Reading a nanobody interface on a LysR-type HTH domain

Target, a HTH lysR-type domain-containing protein from Eubacteriales: MENNLKVKIRIHLFTNSKCYGPGIQEVLEKVDTFGSLRSAAADMNMAYSKAWKMVKTCEESLGFKLLISSTGGKNGGGAHLTDEARMFMEAYNQYCCEVIAFSEKLLEKKFGFYKNN
Starting binder, a nanobody of 119 residues: QVQLAETGGGLVQPGGARTLSCAASESISKPYAMGWYRQAPGKPRELVAEIYIDGSTSYGDSLKGRFTISRDNAANTVNLQMNNLAPEDTALYYCNAKGLRFSKIRDYWGQGTQVTVSS

Predicted starting complex, target first:
């Protein structure tokens, strides 16, 4: 009836301050999916201004642009990921995947005595 | 659209062998683990074998080294070699992939392929 232990990991990368973590990764992935920051923010139940500030703060800390905005339309323009953003997002995903895989194996090694049979 | 496609199921005599194959579509990019689970009627789904992105493997407790999982170097394909099959191995075998998207762990499941070992 009882379940095995599980682990949850949130990874934040730093330069001079915390600049990249699961939140910004999700925003960027959803911009790629929906084609605009406004739509990505709406899907996350996040204020557009908060999403915009997250992106701009991250760009400043990293030293490169994450989004290219297109202008026009009454709802604002769309947005697209820069090549730098795509490379960074890919590396972050790979980093997290490797950490998660290692963490799951380590959990079994360190906590394998916890069983529910 | 199918994201995981299993092949290789069917009817097998006791003592026989089978290889199951699973191909993942490109939409499942870079899973950190892929593997096989099985479910016999009236029983919970159970782990058969799993292979992680670092090549390490894990197997279900009751398999006695009869099953081997491997990953194709071309990526996105895993194989399960099953040897010395017995009636208790009769089950629906599911391919599974685990990835990370929108900052959440995502489980992807195939439709399953039936392996039936004659009684």
């Amino acid at each position: 009836m009882e379940n095995n232990l599980k682990v949850k990991i949130r990874i934040h990368l730093f330069t001079n301050s915390k600049c990249y973590g699961p939140g910004i990764q999700e925003v960027l992935e959803k911009v790629d999916t929906f084609g605009s920051l406004r739509s990505a923010a709406a899907d996350m139940n996040m204020a557009y201004s908060k999403a915009w500030k997250m992106v701009k703060t991250c760009e400043e800390s990293l030293g490169f642009k994450l989004l290219i905005s297109s202008t026009g339309g009454k709802n604002g323009g769309g947005a697209h990921l820069t090549d730098e953003a795509r490379m960074f997002m890919e590396a972050y995903n790979q980093y997290c995947c490797e950490v998660i895989a290692f963490s799951e194996k380590l959990l079994e090694k360190k906590f394998g005595f916890y069983k529910n049979n | 659209q199918v994201q995981l496609a299993e092949t290789g199921g069917g009817l097998v005599q006791p003592g026989g062998a089978r290889t199951l194959s699973c191909a993942a579509s490109e939409s499942i990019s870079k899973p950190y683990a892929m593997g096989w689970y099985r479910q016999a009627p009236g029983k919970p789904r159970e782990l058969v074998a799993e292979i992680y992105i670092d090549g390490s493997t894990s197997y279900g407790d009751s398999l006695k080294g009869r099953f081997t999982i491997s990953r194709d170097n071309a990526a996105n394909t895993v194989n399960l070699q099953m040897n010395n099959l017995a009636p208790e191995d009769t089950a629906l075998y599911y391919c599974n992939a685990k990835g990370l998207r929108f900052s959440k762990i995502r489980d992807y499941w195939g439709q399953g392929t039936q392996v039936t070992v004659s009684s």

Domains of this family typically bind DNA. Every structure and every outcome below is computed, and no experiment stands behind any of them. Residues are numbered sequentially along each chain, not by an antibody scheme.

The binder's three recognition loops, CDR1 to CDR3, meet a mostly helical surface. One part of it holds C96, C97, I100 and A101, edged by the charged E98, E104 and K105. Another holds P22, E26, E29, K30 and T33. In the starting model, Y32 of CDR1 and Y52, I53, D54 and S56 of CDR2 cover the first part. In CDR3, L100 reaches N93, C96 and I100, while R101, F102 and S103 cover the second part. This design is the first current lead.

Trial 1. What happens when CDR1 gives up its tyrosine and CDR3 an arginine, through the replacements Y32G and R101I? Result: the pair scores far below the current lead, which stays. In the lead, Y32 lies against target C97, I100, A101 and E104 and hydrogen-bonds to E104, while R101 hydrogen-bonds to T33. The variant has no reliable pose. Glycine has no side chain to replace the tyrosine's contacts, a likely part of the loss, though the two replacements are not separated.

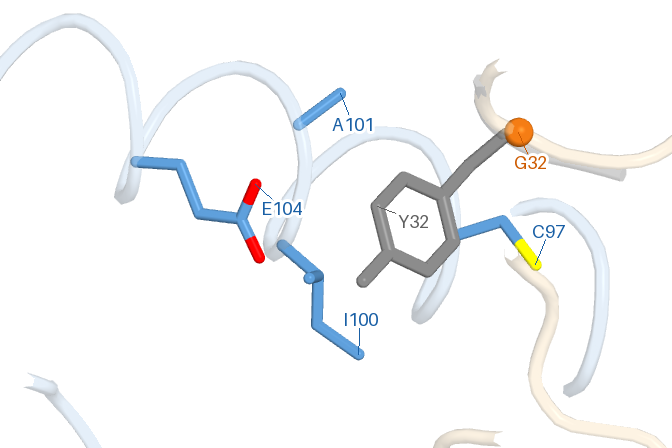
Y32G laid onto the earlier design's pose, old side chain gray and new one orange, with target C97, I100, A101 and E104 in blue. The close-ups each come from a single predicted structure, whose polar contacts are dashed; some don't hold up in repeat predictions, and the text doesn't count them.

Trial 2. Can CDR2 be rebuilt at three places at once, with I53F, D54N and S56E? Result: computed binding goes down, and the current lead stays. Before the change, I53 rests on target E98, D54 forms a salt bridge with K105, and S56 hydrogen-bonds to K105. The new contacts cannot be read with confidence. D54N removes a negative charge facing K105 while S56E adds one nearby, so the cause remains open.

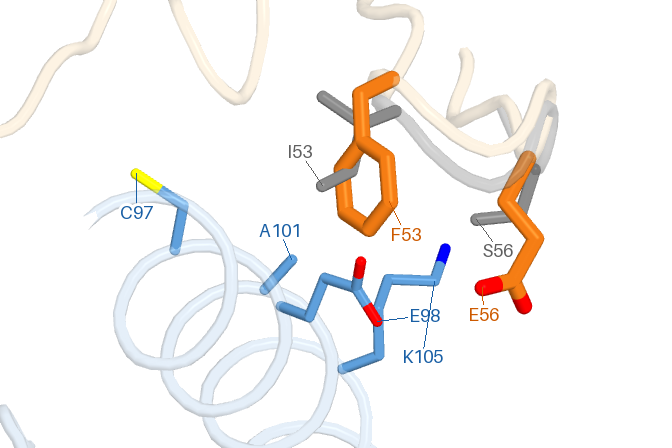
I53F and S56E beside target C97, E98, A101 and K105.

Trial 3. S58 in CDR2 has no steady contact with the target; does a long, positive side chain there, S58K, find something to hold? Result: the replacement is predicted to be neutral, and the current lead is kept. K58 does reach target E108, packing against it and forming a salt bridge. An exposed salt bridge often adds little, because both charges must give up water, which may be why the new contact brings no gain.

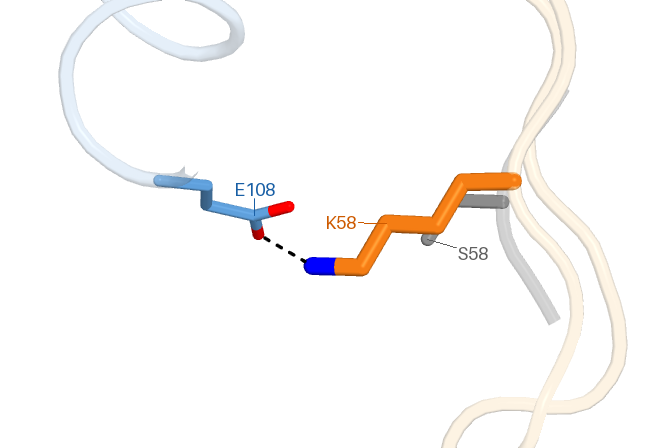
S58K beside target E108.

Trial 4. How much do three CDR3 side chains matter when they change together, as R101H, F102L and I105V? Result: the trio is predicted to impair binding badly, and the current lead stands. R101 had its hydrogen bond to target T33, F102 packed on E26, E29 and K30, and I105 only grazed I100. No dependable pose replaces these contacts. Leucine lacks the aromatic ring of F102, one plausible contributor among three.

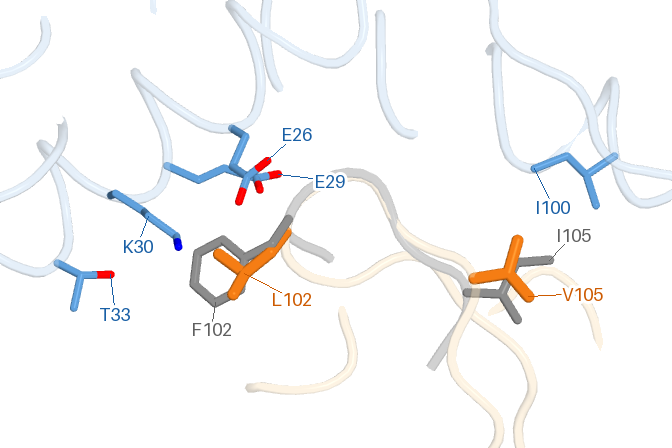
F102L and I105V beside target E26, E29, K30, T33 and I100.

Trial 5. What if polar and charged groups enter at three places, Y52K in CDR2 with K98R and I105Q in CDR3? Result: the modelled interaction gets stronger, and all three replacements carry forward into a new current lead. K52 keeps the contact with target A101, adds K105, and forms a salt bridge with E104. R98, where K98 had no steady contact, also pairs with E104. The side chain of Q105 hydrogen-bonds to the backbone of V7 and I9 and packs on K8 and I100. There are costs: Y32 and S56 lose their hydrogen bonds to E104 and K105. Two positive groups near the acidic E104 plausibly help, but no single replacement can claim the gain.

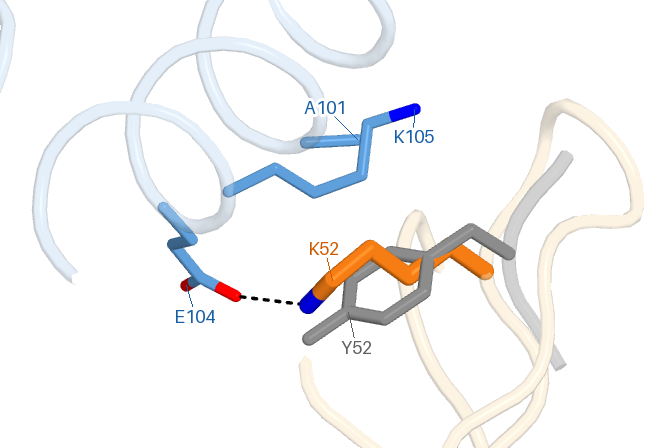
Y52K beside target A101, E104 and K105.

Trial 6. Does the new lead tolerate K52Q, I53F and Q105W? Result: it scores far below the current lead, which remains. K52 had its salt bridge with target E104, I53 its contact with E98, and Q105 its hydrogen bonds to V7 and I9. None of the three new side chains has a trustworthy placement. Neutral glutamine cannot form the salt bridge that K52 made, which may account for part of the loss.

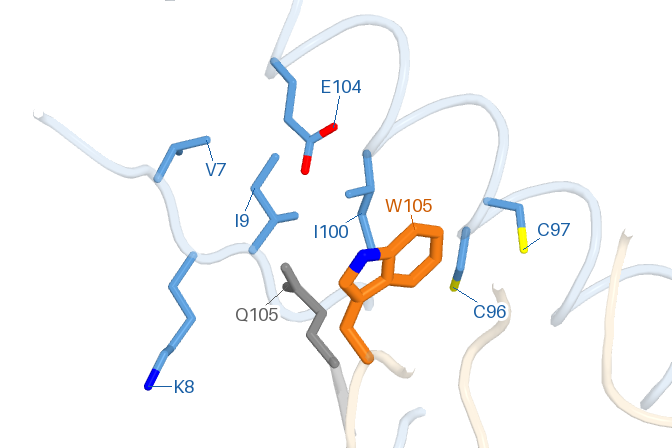
Q105W beside target V7, K8, I9, C96, C97, I100 and E104.

Trial 7. S103 in CDR3 packs on target P22 and Q25 and hydrogen-bonds to the backbone of P22; what follows if S103A removes its hydroxyl? Result: the replacement is predicted to be beneficial, and A103 joins the current lead. The hydrogen bond disappears, yet the packing on P22 and Q25 remains. A small nonpolar side chain may simply suit the surface of P22 better, although the listed contacts alone do not show why binding should improve.

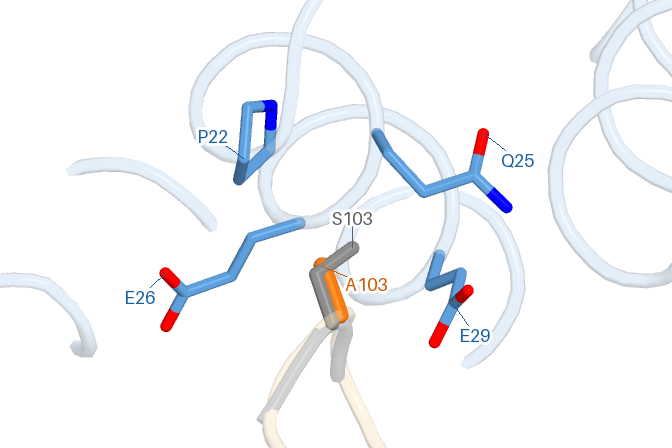
S103A beside target P22, Q25, E26 and E29.

Trial 8. If small and nonpolar is acceptable at 103, is larger too? Here A103L comes with S29N in CDR1 and K52R in CDR2. Result: computed binding falls sharply, and the current lead is unchanged. A103 packed on target P22 and Q25, K52 paired with E104, and S29 made only slight contact with N93. The variant's pose is too uncertain to compare. Leucine's extra bulk may not fit where alanine does, but the other two changes cloud the reading.

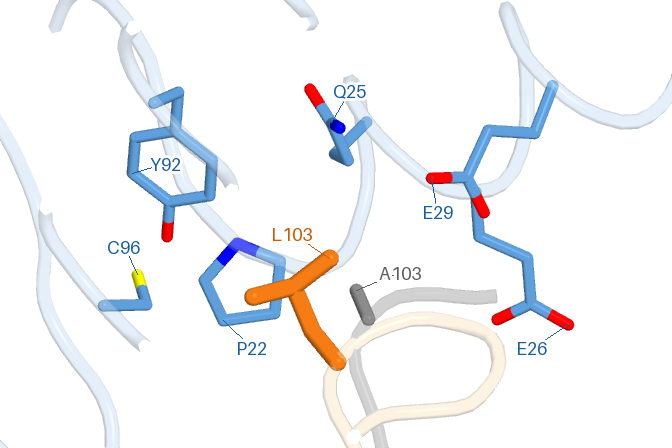
A103L beside target P22, Q25, E26, E29, Y92 and C96.

Trial 9. Can aromatic rings take over in CDR2, with I53W and D54F, while CDR3 receives F102R? Result: the combination is predicted to be strongly deleterious, and the lead holds. It replaces I53 on target E98, D54 in its salt bridge with K105, and F102 on E26, E29 and K30. No clear new arrangement emerges. Phenylalanine cannot offer K105 a negative charge, a probable weakness among several.

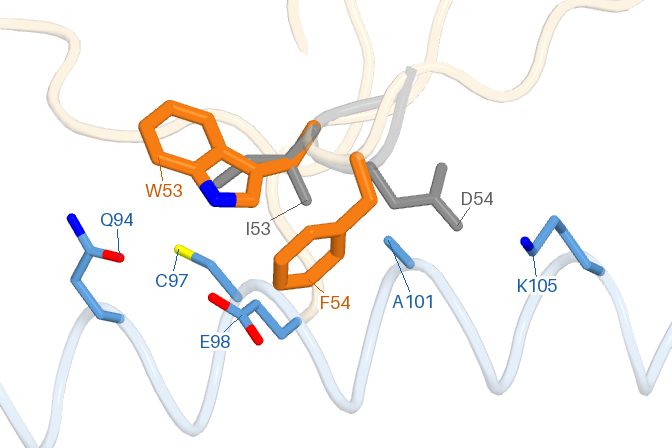
I53W and D54F laid onto the earlier design's pose, with target Q94, C97, E98, A101 and K105.

Trial 10. What does F102R do in CDR3 by itself? Result: this one replacement makes the modelled interaction far weaker, so F102 stays. R102 still packs on target E26, E29 and K30, and the backbone hydrogen bond to E29 survives. K52 and S56 even gain packing, on E104 and K105. What is new and unfavorable is a positive charge close to the positive K30, the likeliest reason that matching contacts do not give matching predicted strength.

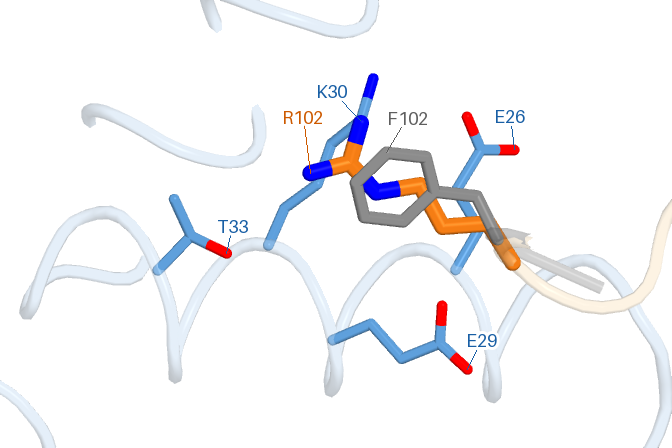
F102R beside target E26, E29, K30 and T33.

Trial 11. Y32 in CDR1 and L100 in CDR3 both touch target C97 and I100; what if they become Y32L and L100G? Result: the pair lands far below the current lead, which is retained. L100 also packed on C96. The model offers no secure pose for either new residue. Both changes shrink the side chain over a largely nonpolar patch, which fits the drop without dividing the blame.

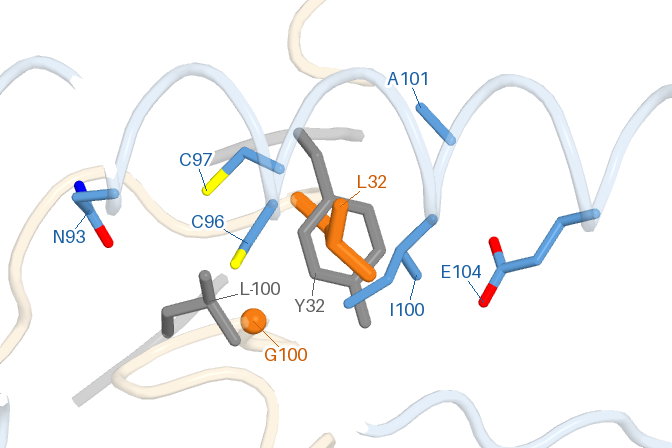
Y32L and L100G beside target N93, C96, C97, I100, A101 and E104.

Trial 12. Are gentler swaps safer: Y32F, which keeps the ring, and K52R, which keeps the charge? Result: no, computed binding drops by a large margin, and neither is adopted. F32 still packs on target C97 and I100. R52, however, pairs with E108 in place of E104 and loses its packing on A101 and K105, while Q105 loses its contacts with V7, K8 and I9. The same charge at 52 evidently does not guarantee the same partner, though the separate effect of Y32F is unknown.

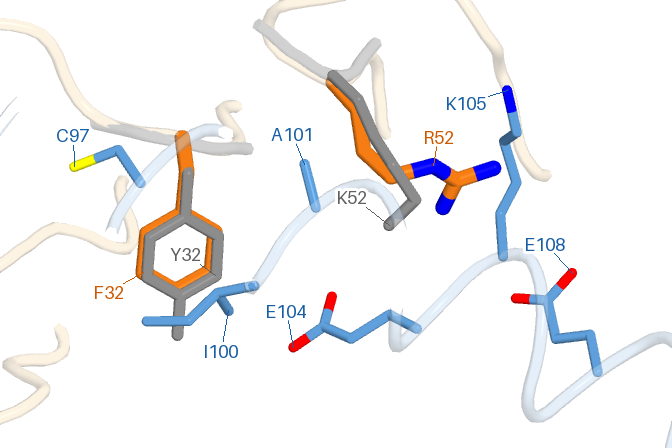
Y32F and K52R beside target C97, I100, A101, E104, K105 and E108.

Trial 13. What if CDR2 gains a greasy side chain through S56I while CDR3 is trimmed by A103G? Result: the double change is predicted to impair binding, and the current lead stays. I56 packs on target K105, which S56 only grazed. G103 merely brushes P22, Q25 and their neighbors, where A103 packed. Losing the methyl group at 103 may outweigh the gain at 56.

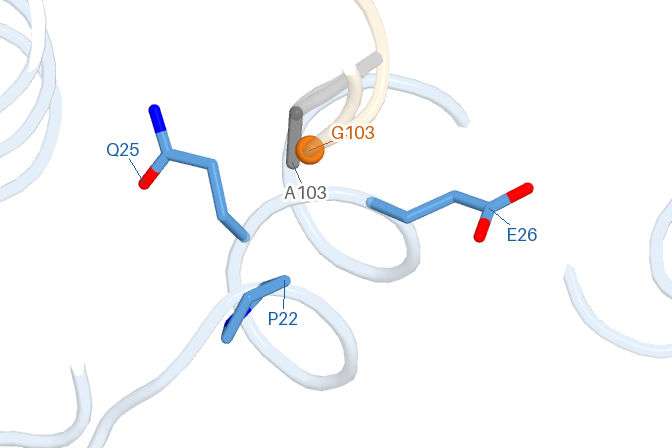
A103G beside target P22, Q25 and E26.

Trial 14. D54 in CDR2 forms a salt bridge with target K105; can D54Y, tested alone, replace it with a ring? Result: it scores far below the current lead, so D54 remains. Y54 has no settled pose, but tyrosine lacks the negative charge that paired with K105, and that loss is the simplest explanation.

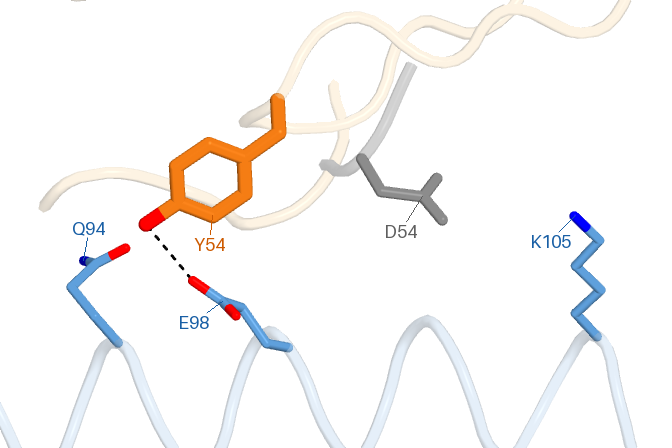
D54Y beside target Q94, E98 and K105.

Trial 15. In CDR3, does a larger ring at F102W, along with a slightly longer acid at D107E, change the picture? Result: the pair is predicted to improve binding, and both replacements enter the new current lead. W102 keeps the packing on target E26, E29 and K30, adds T33, and retains the backbone hydrogen bond to E29. E107 forms a salt bridge with K6, where D107 had no steady contact. Elsewhere, Y32 regains A101 and L100 loses I100. Wider aromatic contact and a new charge pair both fit the gain, but their shares are unknown.

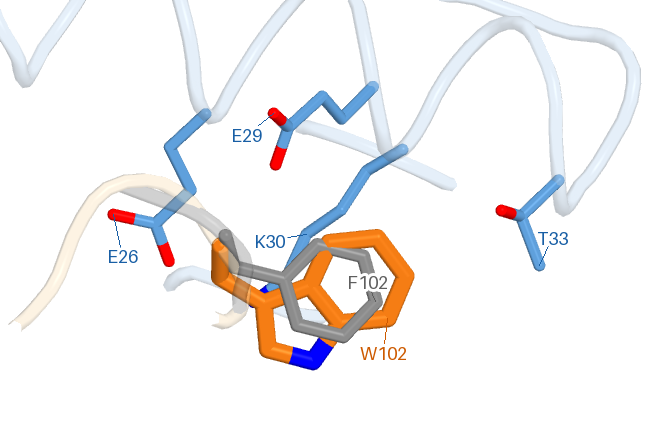
F102W beside target E26, E29, K30 and T33.

Trial 16. Could Y32F in CDR1 work beside two basic CDR3 residues, L100R and R101K? Result: computed binding goes far down, and the lead is kept. Y32 packed on target C97, I100 and A101, L100 packed on C97, and R101 only skimmed E29. The new positions are unresolved. Charged arginine is a poor match for the nonpolar surroundings of L100, a reasonable suspect though not an isolated one.

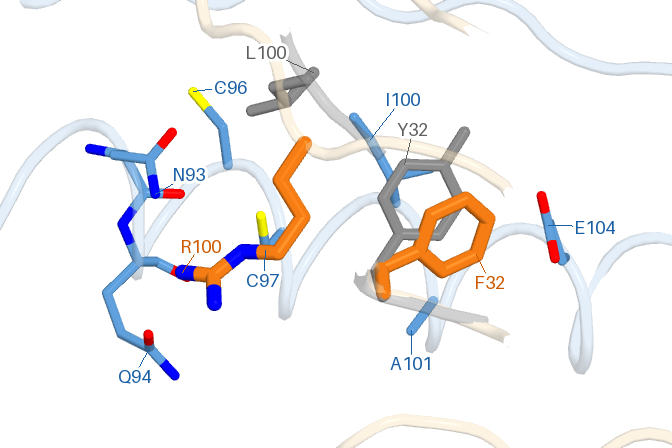
Y32F and L100R laid onto the earlier design's pose, with target N93, Q94, C96, C97, I100, A101 and E104.

Trial 17. What becomes of the lead with S56L in CDR2 and L100P and E107D in CDR3? Result: the trio is predicted to be severely deleterious, and nothing carries over. S56 barely met target K105, L100 packed on C97, and E107 held K6. The model gives no firm view of the replacements. Proline restricts the backbone, which could disturb CDR3, but the combination hides which change matters most.

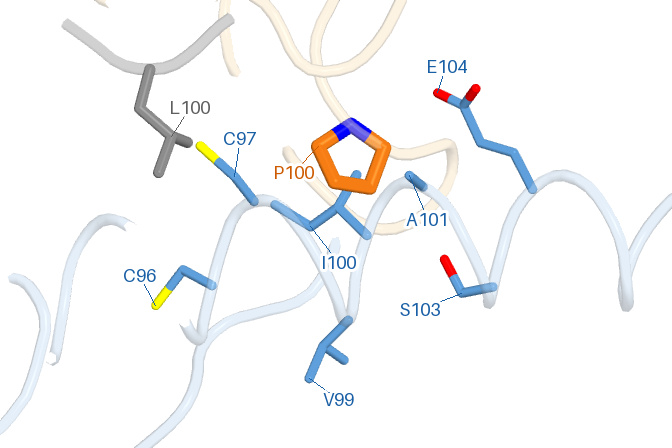
L100P laid onto the earlier design's pose, with target C96, C97, V99, I100, A101, S103 and E104.

Trial 18. Y32 sits on target C97, I100 and A101, with E104 close by; what does an acid do there, in Y32E alone? Result: the modelled interaction becomes much weaker, and Y32 stays. E32 has no dependable pose. It removes the ring and brings a negative charge toward an area containing E98 and E104, a likely source of repulsion.

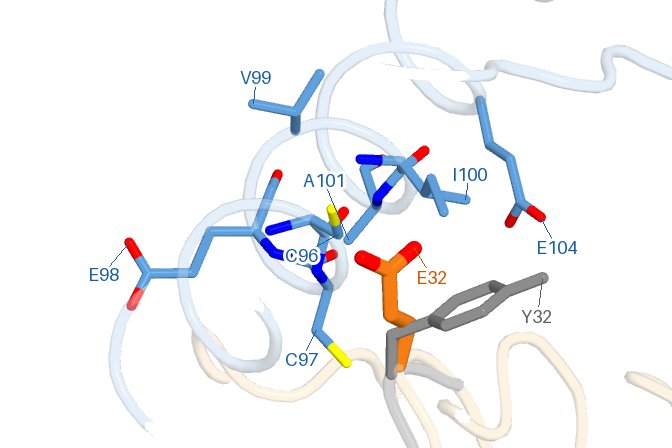
Y32E laid onto the earlier design's pose, with target C96, C97, E98, V99, I100, A101 and E104.

The overall best is the lead from trial 15, predicted to be far better than the start. It carries Y52K, K98R, F102W, S103A, I105Q and D107E.

Final design: QVQLAETGGGLVQPGGARTLSCAASESISKPYAMGWYRQAPGKPRELVAEIKIDGSTSYGDSLKGRFTISRDNAANTVNLQMNNLAPEDTALYYCNARGLRWAKQREYWGQGTQVTVSS

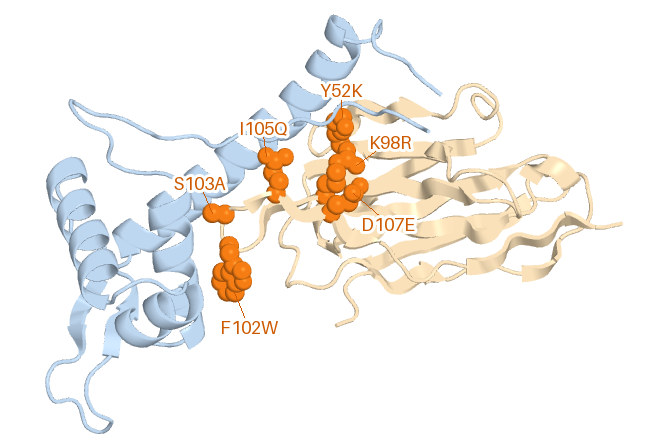
The whole final complex, target pale blue and binder pale orange, with side chains that differ from the start as orange spheres.

What does this target want from a binder? The predictions favor an aromatic residue at 102 over E26, E29, K30 and T33. Tryptophan arrives in a winning pair, while arginine fails even alone. They favor a small alanine at 103, against P22 and Q25; glycine and leucine appear only in losing combinations.

Around the cysteine-containing helix, they favor keeping Y32 and L100. An acid at 32 fails alone, whereas the other replacements at these two positions fail only in company. D54 should keep its negative charge for K105, since tyrosine there fails alone. K52 and R98 suit acidic E104, Q105 suits the backbone of V7 and I9, and E107 suits K6, but these four come from combined trials, so their individual worth is uncertain.

The main things to avoid are positive charge beside K30, negative charge near E104, and the loss of D54's charge. Nor is every added contact useful: the salt bridge from K58 to E108 brings no predicted gain.